Q: The target is a 2'-5' RNA ligase superfamily protein from Nocardiaceae.

Target sequence: MVQSVELLFDEATDVAVRAEWQRLWDAGMPSRTRVRAESNRPHITLFVARHIPPEIDELLGRRIATPSFHVRLGGLVMFGGRHVTLSRLVVPSKALLSLHRSVFDLAEHATEVTPHIRPGEWTPHVTLARRLPADQIPEAARLLDGGDIVGRASVVRRWDGDAKREWVVTAPP

Starting minibinder: DKDDDKKFMLVILEKLIEFLTKLGPDWIQILFRKNGKKRRLYVQYDDEIFEIRNESDLEKFKKKVRKDRKKNK

This is the structural model for those sequences.
């Protein structure tokens, strides 16, 4: 399992992404709707590692302000080969890149940091489906033929995949 | 017409996916985005980004990938 620091959205943005999850699911595709856990939320992964020491949570709380900036979820991004992770690309605004850099700089000493999370190598995205058979991609693109989702970032959470626990790390004072 | 551009670019996307599936590359990024009235299709391969606007662009991309694959055999 992995541990992560994740950016969550306001309610309107969350609902919009879940609607895309549902559209794919209703068409027989393995969207994120498949995951029933209460912790299953639309998110942007800011940092991910095998283990994030709990001391980093204190630093995040002191150094990372509650986000209040707009986000733009852009076109469909597909990662992988035969089985694909389908996502929305998030437009890498100055605010988003700055938040990502700040989180990474505080957490970079975590163990077994995954590839592609480093500043300059990071493709910000919101996952819609995992392990999608590649031959379903054209139909997925047809079903999701909407414009960008313009929304708002609202909170940064920690996810512990080993303990199956989530908590907010940027709670206001 | 907006519907004609969408149908055309979805066919191009389908052909790209079919090609990539046969090759089995481990890590490729594809971006398919509505930009105004047109869809744009981009593929990142070997740290380079290719825009695939039509079948000619797709064939050029295929040639690049096949050439690199021969060199790595």

A: All structures and binding outcomes here are computed predictions, not measurements.

Q: The first step swaps the binder's P25->I, where a loop proline grazes the target's G80 and G81. What happens?

A: Predicted binding is about the same, so the starting design remains the incumbent. Isoleucine only brushes target G81, probably too peripheral a contact to matter.

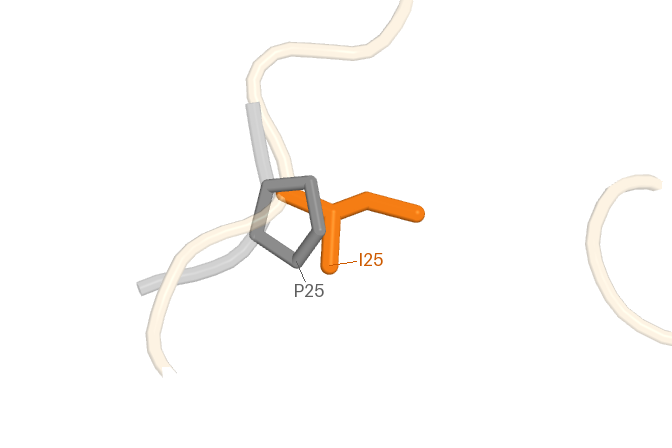
Binder swap P25->I, with no target residue near enough to draw; close-ups show old side chains gray, new ones orange and target residues blue. The close-ups each come from a single predicted structure, whose polar contacts are dashed; some don't hold up in repeat predictions, and the text doesn't count them.

Q: What about E14->M with I28->L? E14, in the binder's first helix, rests against target P138, while I28, in its first strand, forms a backbone hydrogen bond with target G80.

A: The pair is predicted to impair binding and is dropped. Methionine still meets P138, but leucine loses the G80 bond. Its weaker strand preference may contribute, though neither swap is isolated.

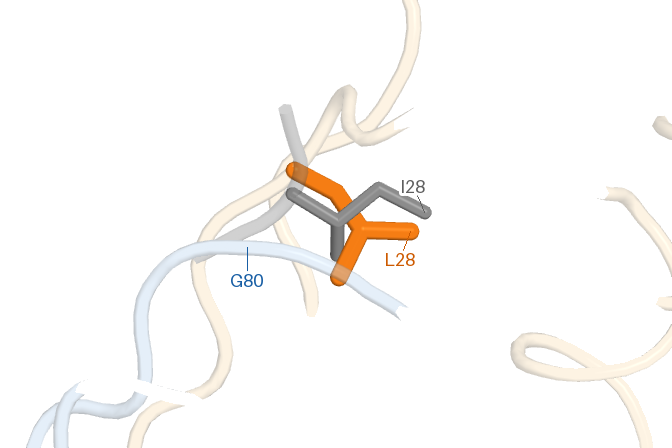
I28->L beside target G80.

Q: Next come I28->V and I30->V. Their backbones bond to target G80 and M78 respectively, and I30 also leans on M78.

A: This design is more likely to bind, by the model, and becomes the incumbent. Those contacts all persist, although binder D3 now lies near the like-charged target D145. Valine is smaller yet still favors strands, so one or both swaps may ease the fit.

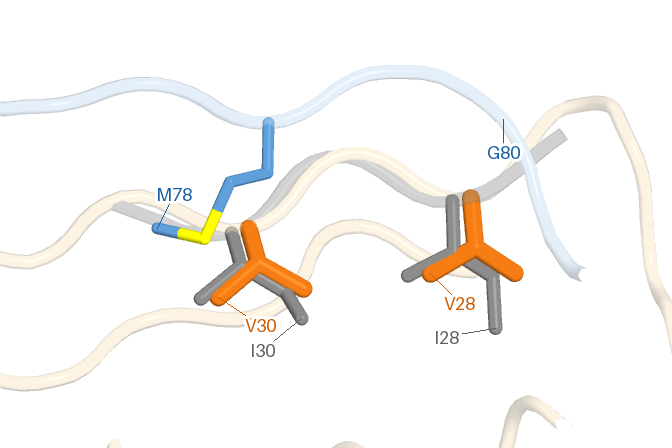
I28->V and I30->V with target M78 and G80.

Q: And I17->L with V30->I? Helical I17 touches target A134 and I137; V30 pairs with target M78.

A: Binding is predicted to suffer, so both are discarded. The M78 contacts survive, but leucine misses A134, and binder L10 leaves target A141. The helix may sit less snugly, or the restored isoleucine may crowd the strand.

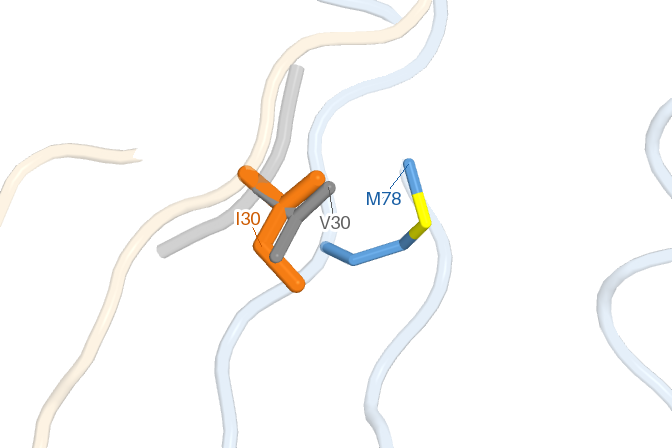
V30->I beside target M78.

Q: How do L10->M and R33->E fare? L10 lies against target A141 and R142; R33 touches target G75 and forms a salt bridge with D148.

A: By the model, the design is less likely to bind, and the incumbent stays. Methionine keeps leucine's partners, while glutamate loses the bridge. An acid near D148 could be repelled, but either swap may be responsible.

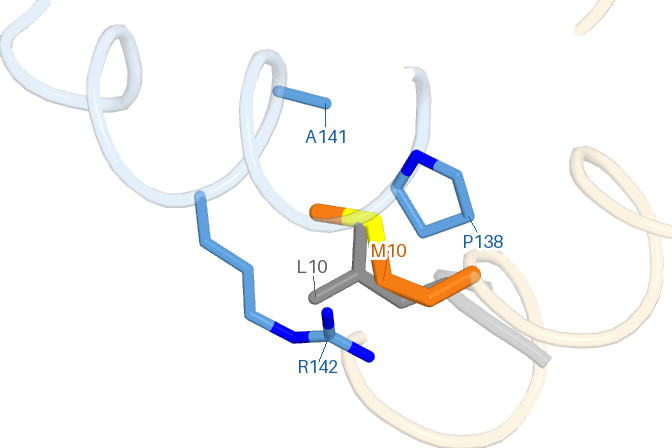
L10->M with target P138, A141 and R142.

Q: What does E14->V do alone, at the contact with target P138?

A: It is predicted to impair binding severely and is rejected. The model cannot place this binder reliably, so its contacts are unknown. Valine branches close to the backbone and may unsettle the helix.

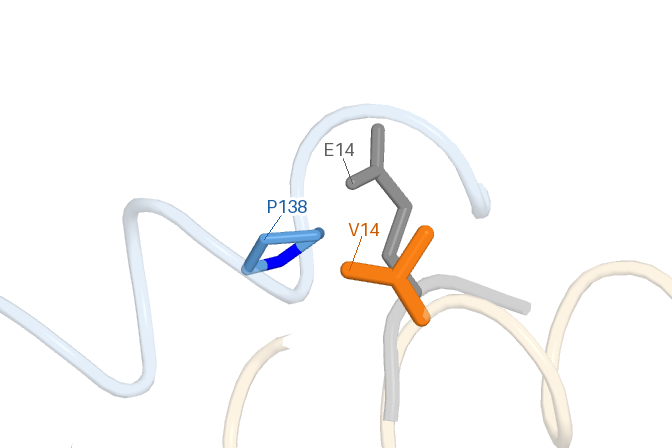
E14->V near target P138.

Q: Suppose E14->V, facing target P138, comes with G24->Q, at a loop glycine lacking any lasting contact?

A: That design is also far less likely to bind, by the model, and is set aside. Valine touches P138 and glutamine finds no partner, while binder L10 loses target A141 and R142. This is consistent with valine disturbing the helix.

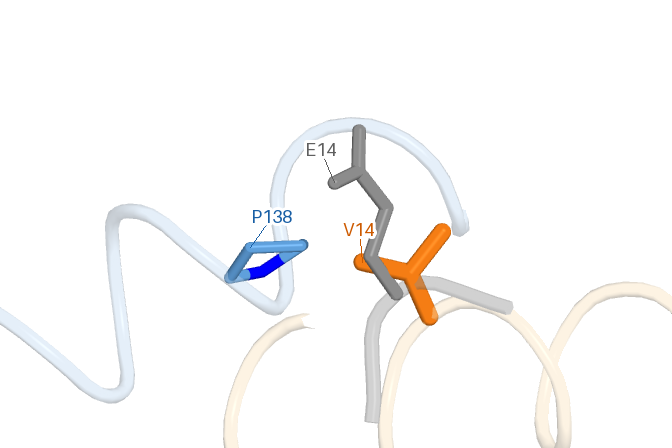
E14->V against target P138.

Q: Now F32->N. This strand phenylalanine bonds to target L76 through its backbone and rests on A141.

A: Predicted binding falls sharply, and the swap is dropped. No dependable bound arrangement emerges. A small polar side chain probably cannot replace the ring's hydrophobic bulk where the target's strand and helix meet.

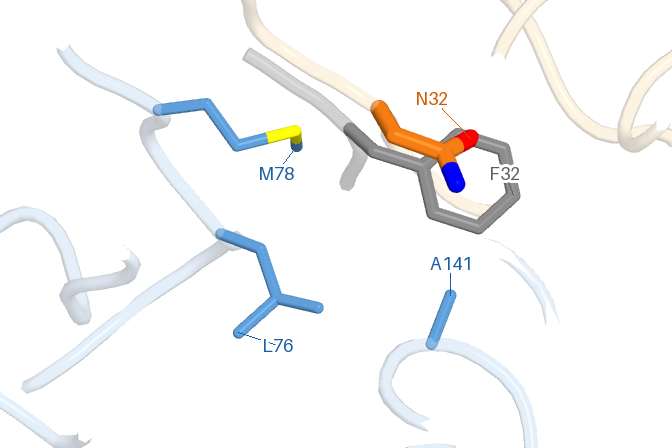
F32->N with target L76, M78 and A141.

Q: What about R33->T, replacing the arginine that touches target G75 and bridges to D148?

A: The design is about as likely to bind, by the model, so the incumbent stands. Threonine loses the bridge and only skims G75. Binder L13 gains target M78 as L10 loses A141 and R142. The bridge seems dispensable here, perhaps because threonine suits a strand.

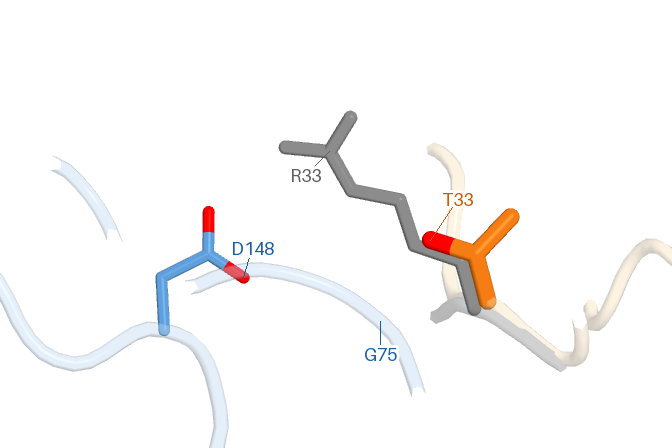
R33->T with target G75 and D148.

Q: This step combines E14->M, at target P138, with I17->L, at target A134 and I137.

A: Together they are predicted to impair binding, and neither is kept. Methionine holds P138, leucine again misses A134, and binder L10 shifts from target A141 toward P138. The helix may be seated less well, through either swap.

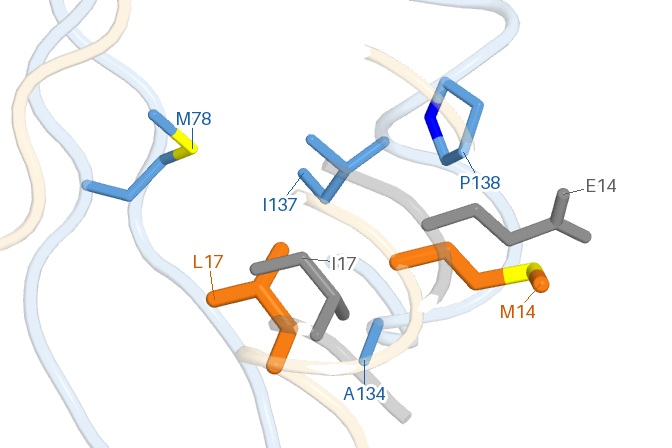
E14->M and I17->L with target M78, A134, I137 and P138.

Q: And R39->T? From the binder's second strand, this arginine forms a salt bridge with target D145.

A: The model rates it less likely to bind, so arginine stays. Threonine makes no lasting contact, and binder K6 stops leaning on target R142. A long, positive side chain appears useful for reaching D145.

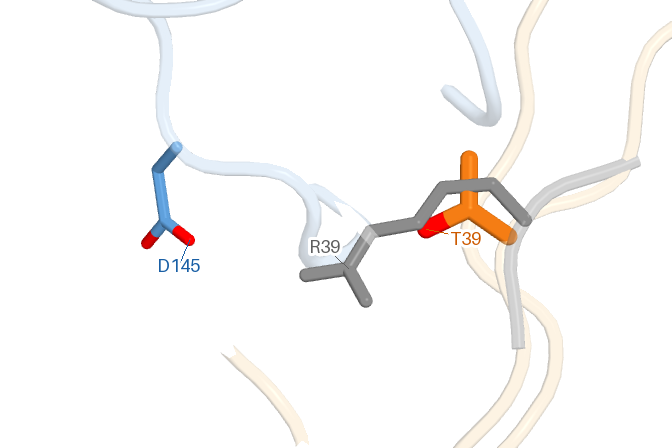
R39->T near target D145.

Q: What of R33->H with R39->M, at the bridges to target D148 and D145 respectively?

A: Predicted binding declines, leaving the incumbent in place. Both bridges disappear: histidine just grazes target G75, and methionine has no stable partner. Given the single threonine swaps, losing R39 is the likelier cause.

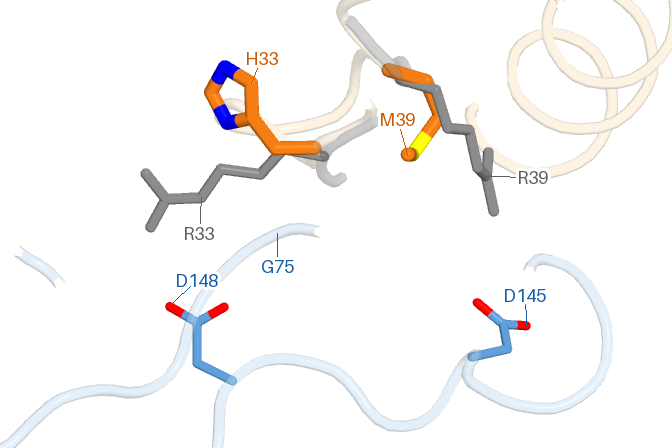
R33->H and R39->M with target G75, D145 and D148.

Q: Next is Q29->M. This strand glutamine touches target F79 and hydrogen-bonds to T123.

A: The swap is predicted to improve binding and joins the incumbent. Methionine gives up the hydrogen bond but covers both V77 and F79, and binder K34 gains a salt bridge with target D145. That hydrophobic patch probably prefers a nonpolar partner.

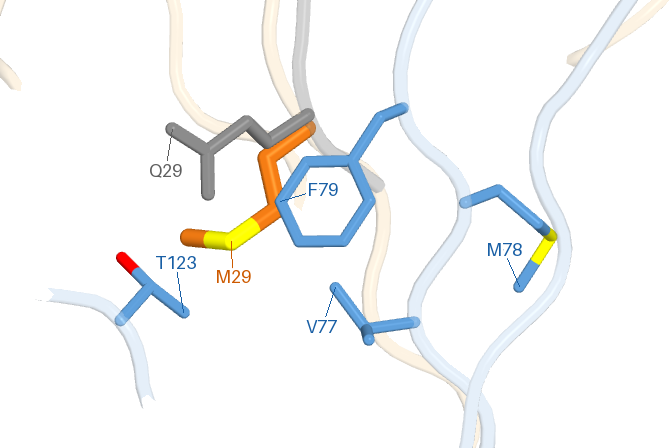
Q29->M with target V77, M78, F79 and T123.

Q: How about E14->K with G24->D? E14 lies on target P138, and G24 now brushes target G81.

A: The result is more likely to bind, by the model, and both swaps carry forward. Lysine keeps P138, while aspartate settles against target R82. Lysine suits a helix and aspartate complements arginine's charge, but their contributions cannot be separated.

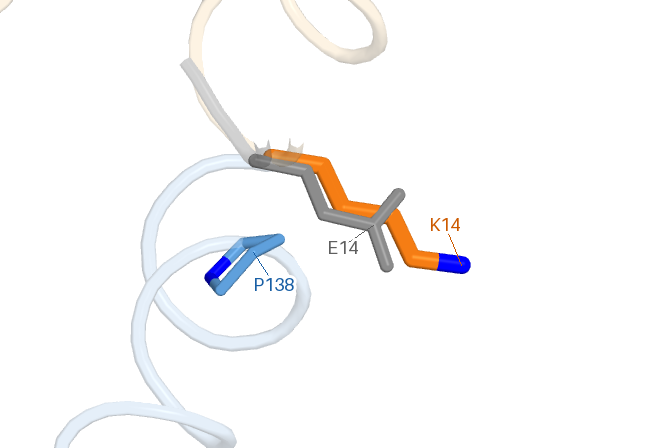
E14->K beside target P138.

Q: Then I17->Y with D26->N? I17 touches target A134 and I137; D26, in the loop, has no consistent contact.

A: A large loss of binding is predicted, and the pair is rejected. Tyrosine keeps both partners and adds target M78, while asparagine makes no steady contact. Binder K6 loses target R142, and binder L31 loses target L89. The ring might displace the helix, but this step cannot separate that from a loop effect.

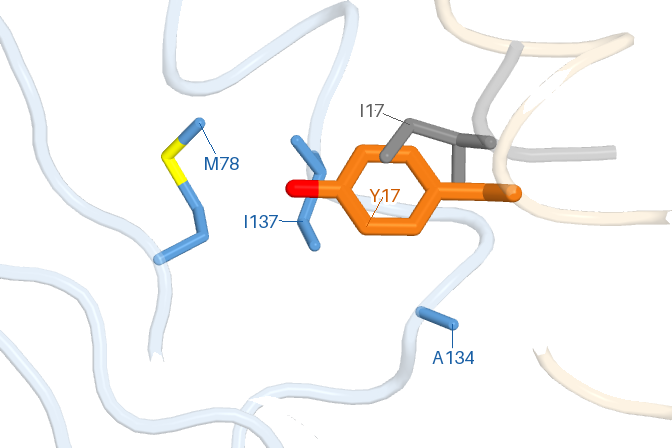
I17->Y with target M78, A134 and I137.

Q: Consider L13->M with R33->M. L13 skims target I137, P138 and A141. R33 touches target G75, bridges to D148 and sits near the like-charged R72.

A: This design is much less likely to bind, by the model, and is dropped. M13 presses on I137 and A141, M33 loses the bridge, and binder K34 lets go of target D145. Since threonine was tolerated at 33, the missing D148 bridge is probably not the whole explanation.

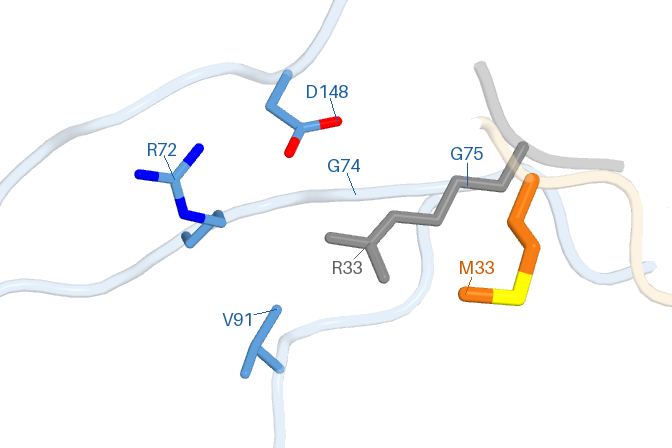
R33->M with target R72, G74, G75, V91 and D148.

Q: What follows from K7->E and R69->L, one in each binder helix, where neither old residue holds the target?

A: Predicted binding hardly moves, so the incumbent is retained. Glutamate gains a salt bridge with target R142, and leucine stays out of contact. An exposed bridge may add little when water competes for both charges.

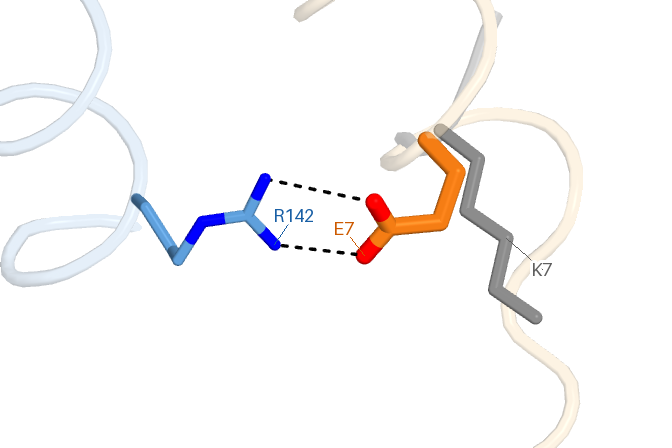
K7->E beside target R142.

Q: And D26->N alone, at the loop aspartate with no lasting target contact?

A: It is predicted to impair binding greatly and is discarded. Asparagine has no steady partner either. Binder W27 gains a backbone bond with target G80, but binder K6 loses target R142 and its close fit against D145. Direct contacts at 26 do not explain this; aspartate may shape the loop. This swap could also account for the loss seen alongside I17->Y.

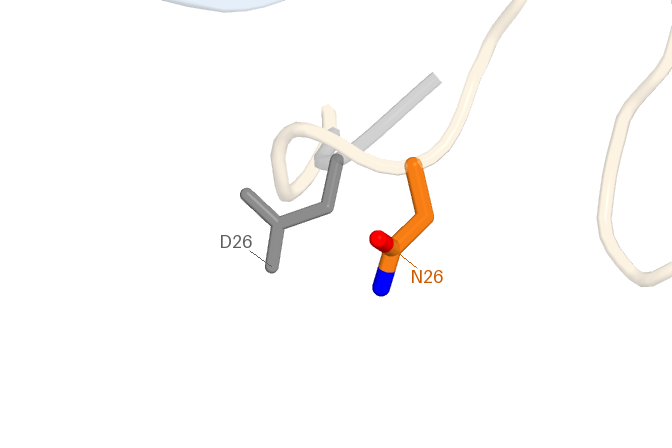
D26->N, with no target residue near enough to draw.

Q: Which design is best overall?

A: The incumbent carrying E14->K, G24->D, I28->V, Q29->M and I30->V. By the model, it is far more likely to bind than the start, and its interface is confidently predicted.

Final sequence: DKDDDKKFMLVILKKLIEFLTKLDPDWVMVLFRKNGKKRRLYVQYDDEIFEIRNESDLEKFKKKVRKDRKKNK

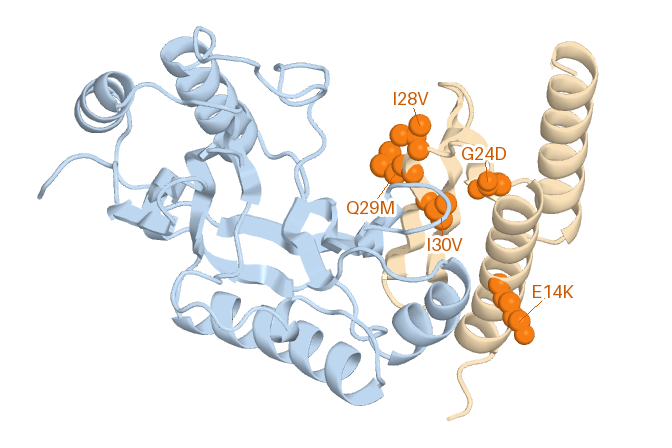
The final complex, with the target pale blue, the binder pale orange and side chains changed from the start as orange spheres.

Q: What does this target want from a binder?

A: The predictions favor a strand whose positions 28, 30 and 32 pair with the backbone of target G80, M78 and L76. They favor valines at 28 and 30, judged together, methionine at 29 over target V77 and F79, and a large hydrophobic residue like phenylalanine at 32.

Alongside it, the preferred binder helix lays L10 and I17 against the target helix spanning A134 to R142. Lysine at 14 is favored in combination with aspartate at 24, near target R82. Positive binder residues K6, K34 and R39 surround target D145, with R39 supported by a single swap, whereas R33's bridge appears optional.

The predictions argue against valine at 14, asparagine at 32, removing the charge at 39, and replacing D26 with asparagine, even though that residue has no steady contact with the target.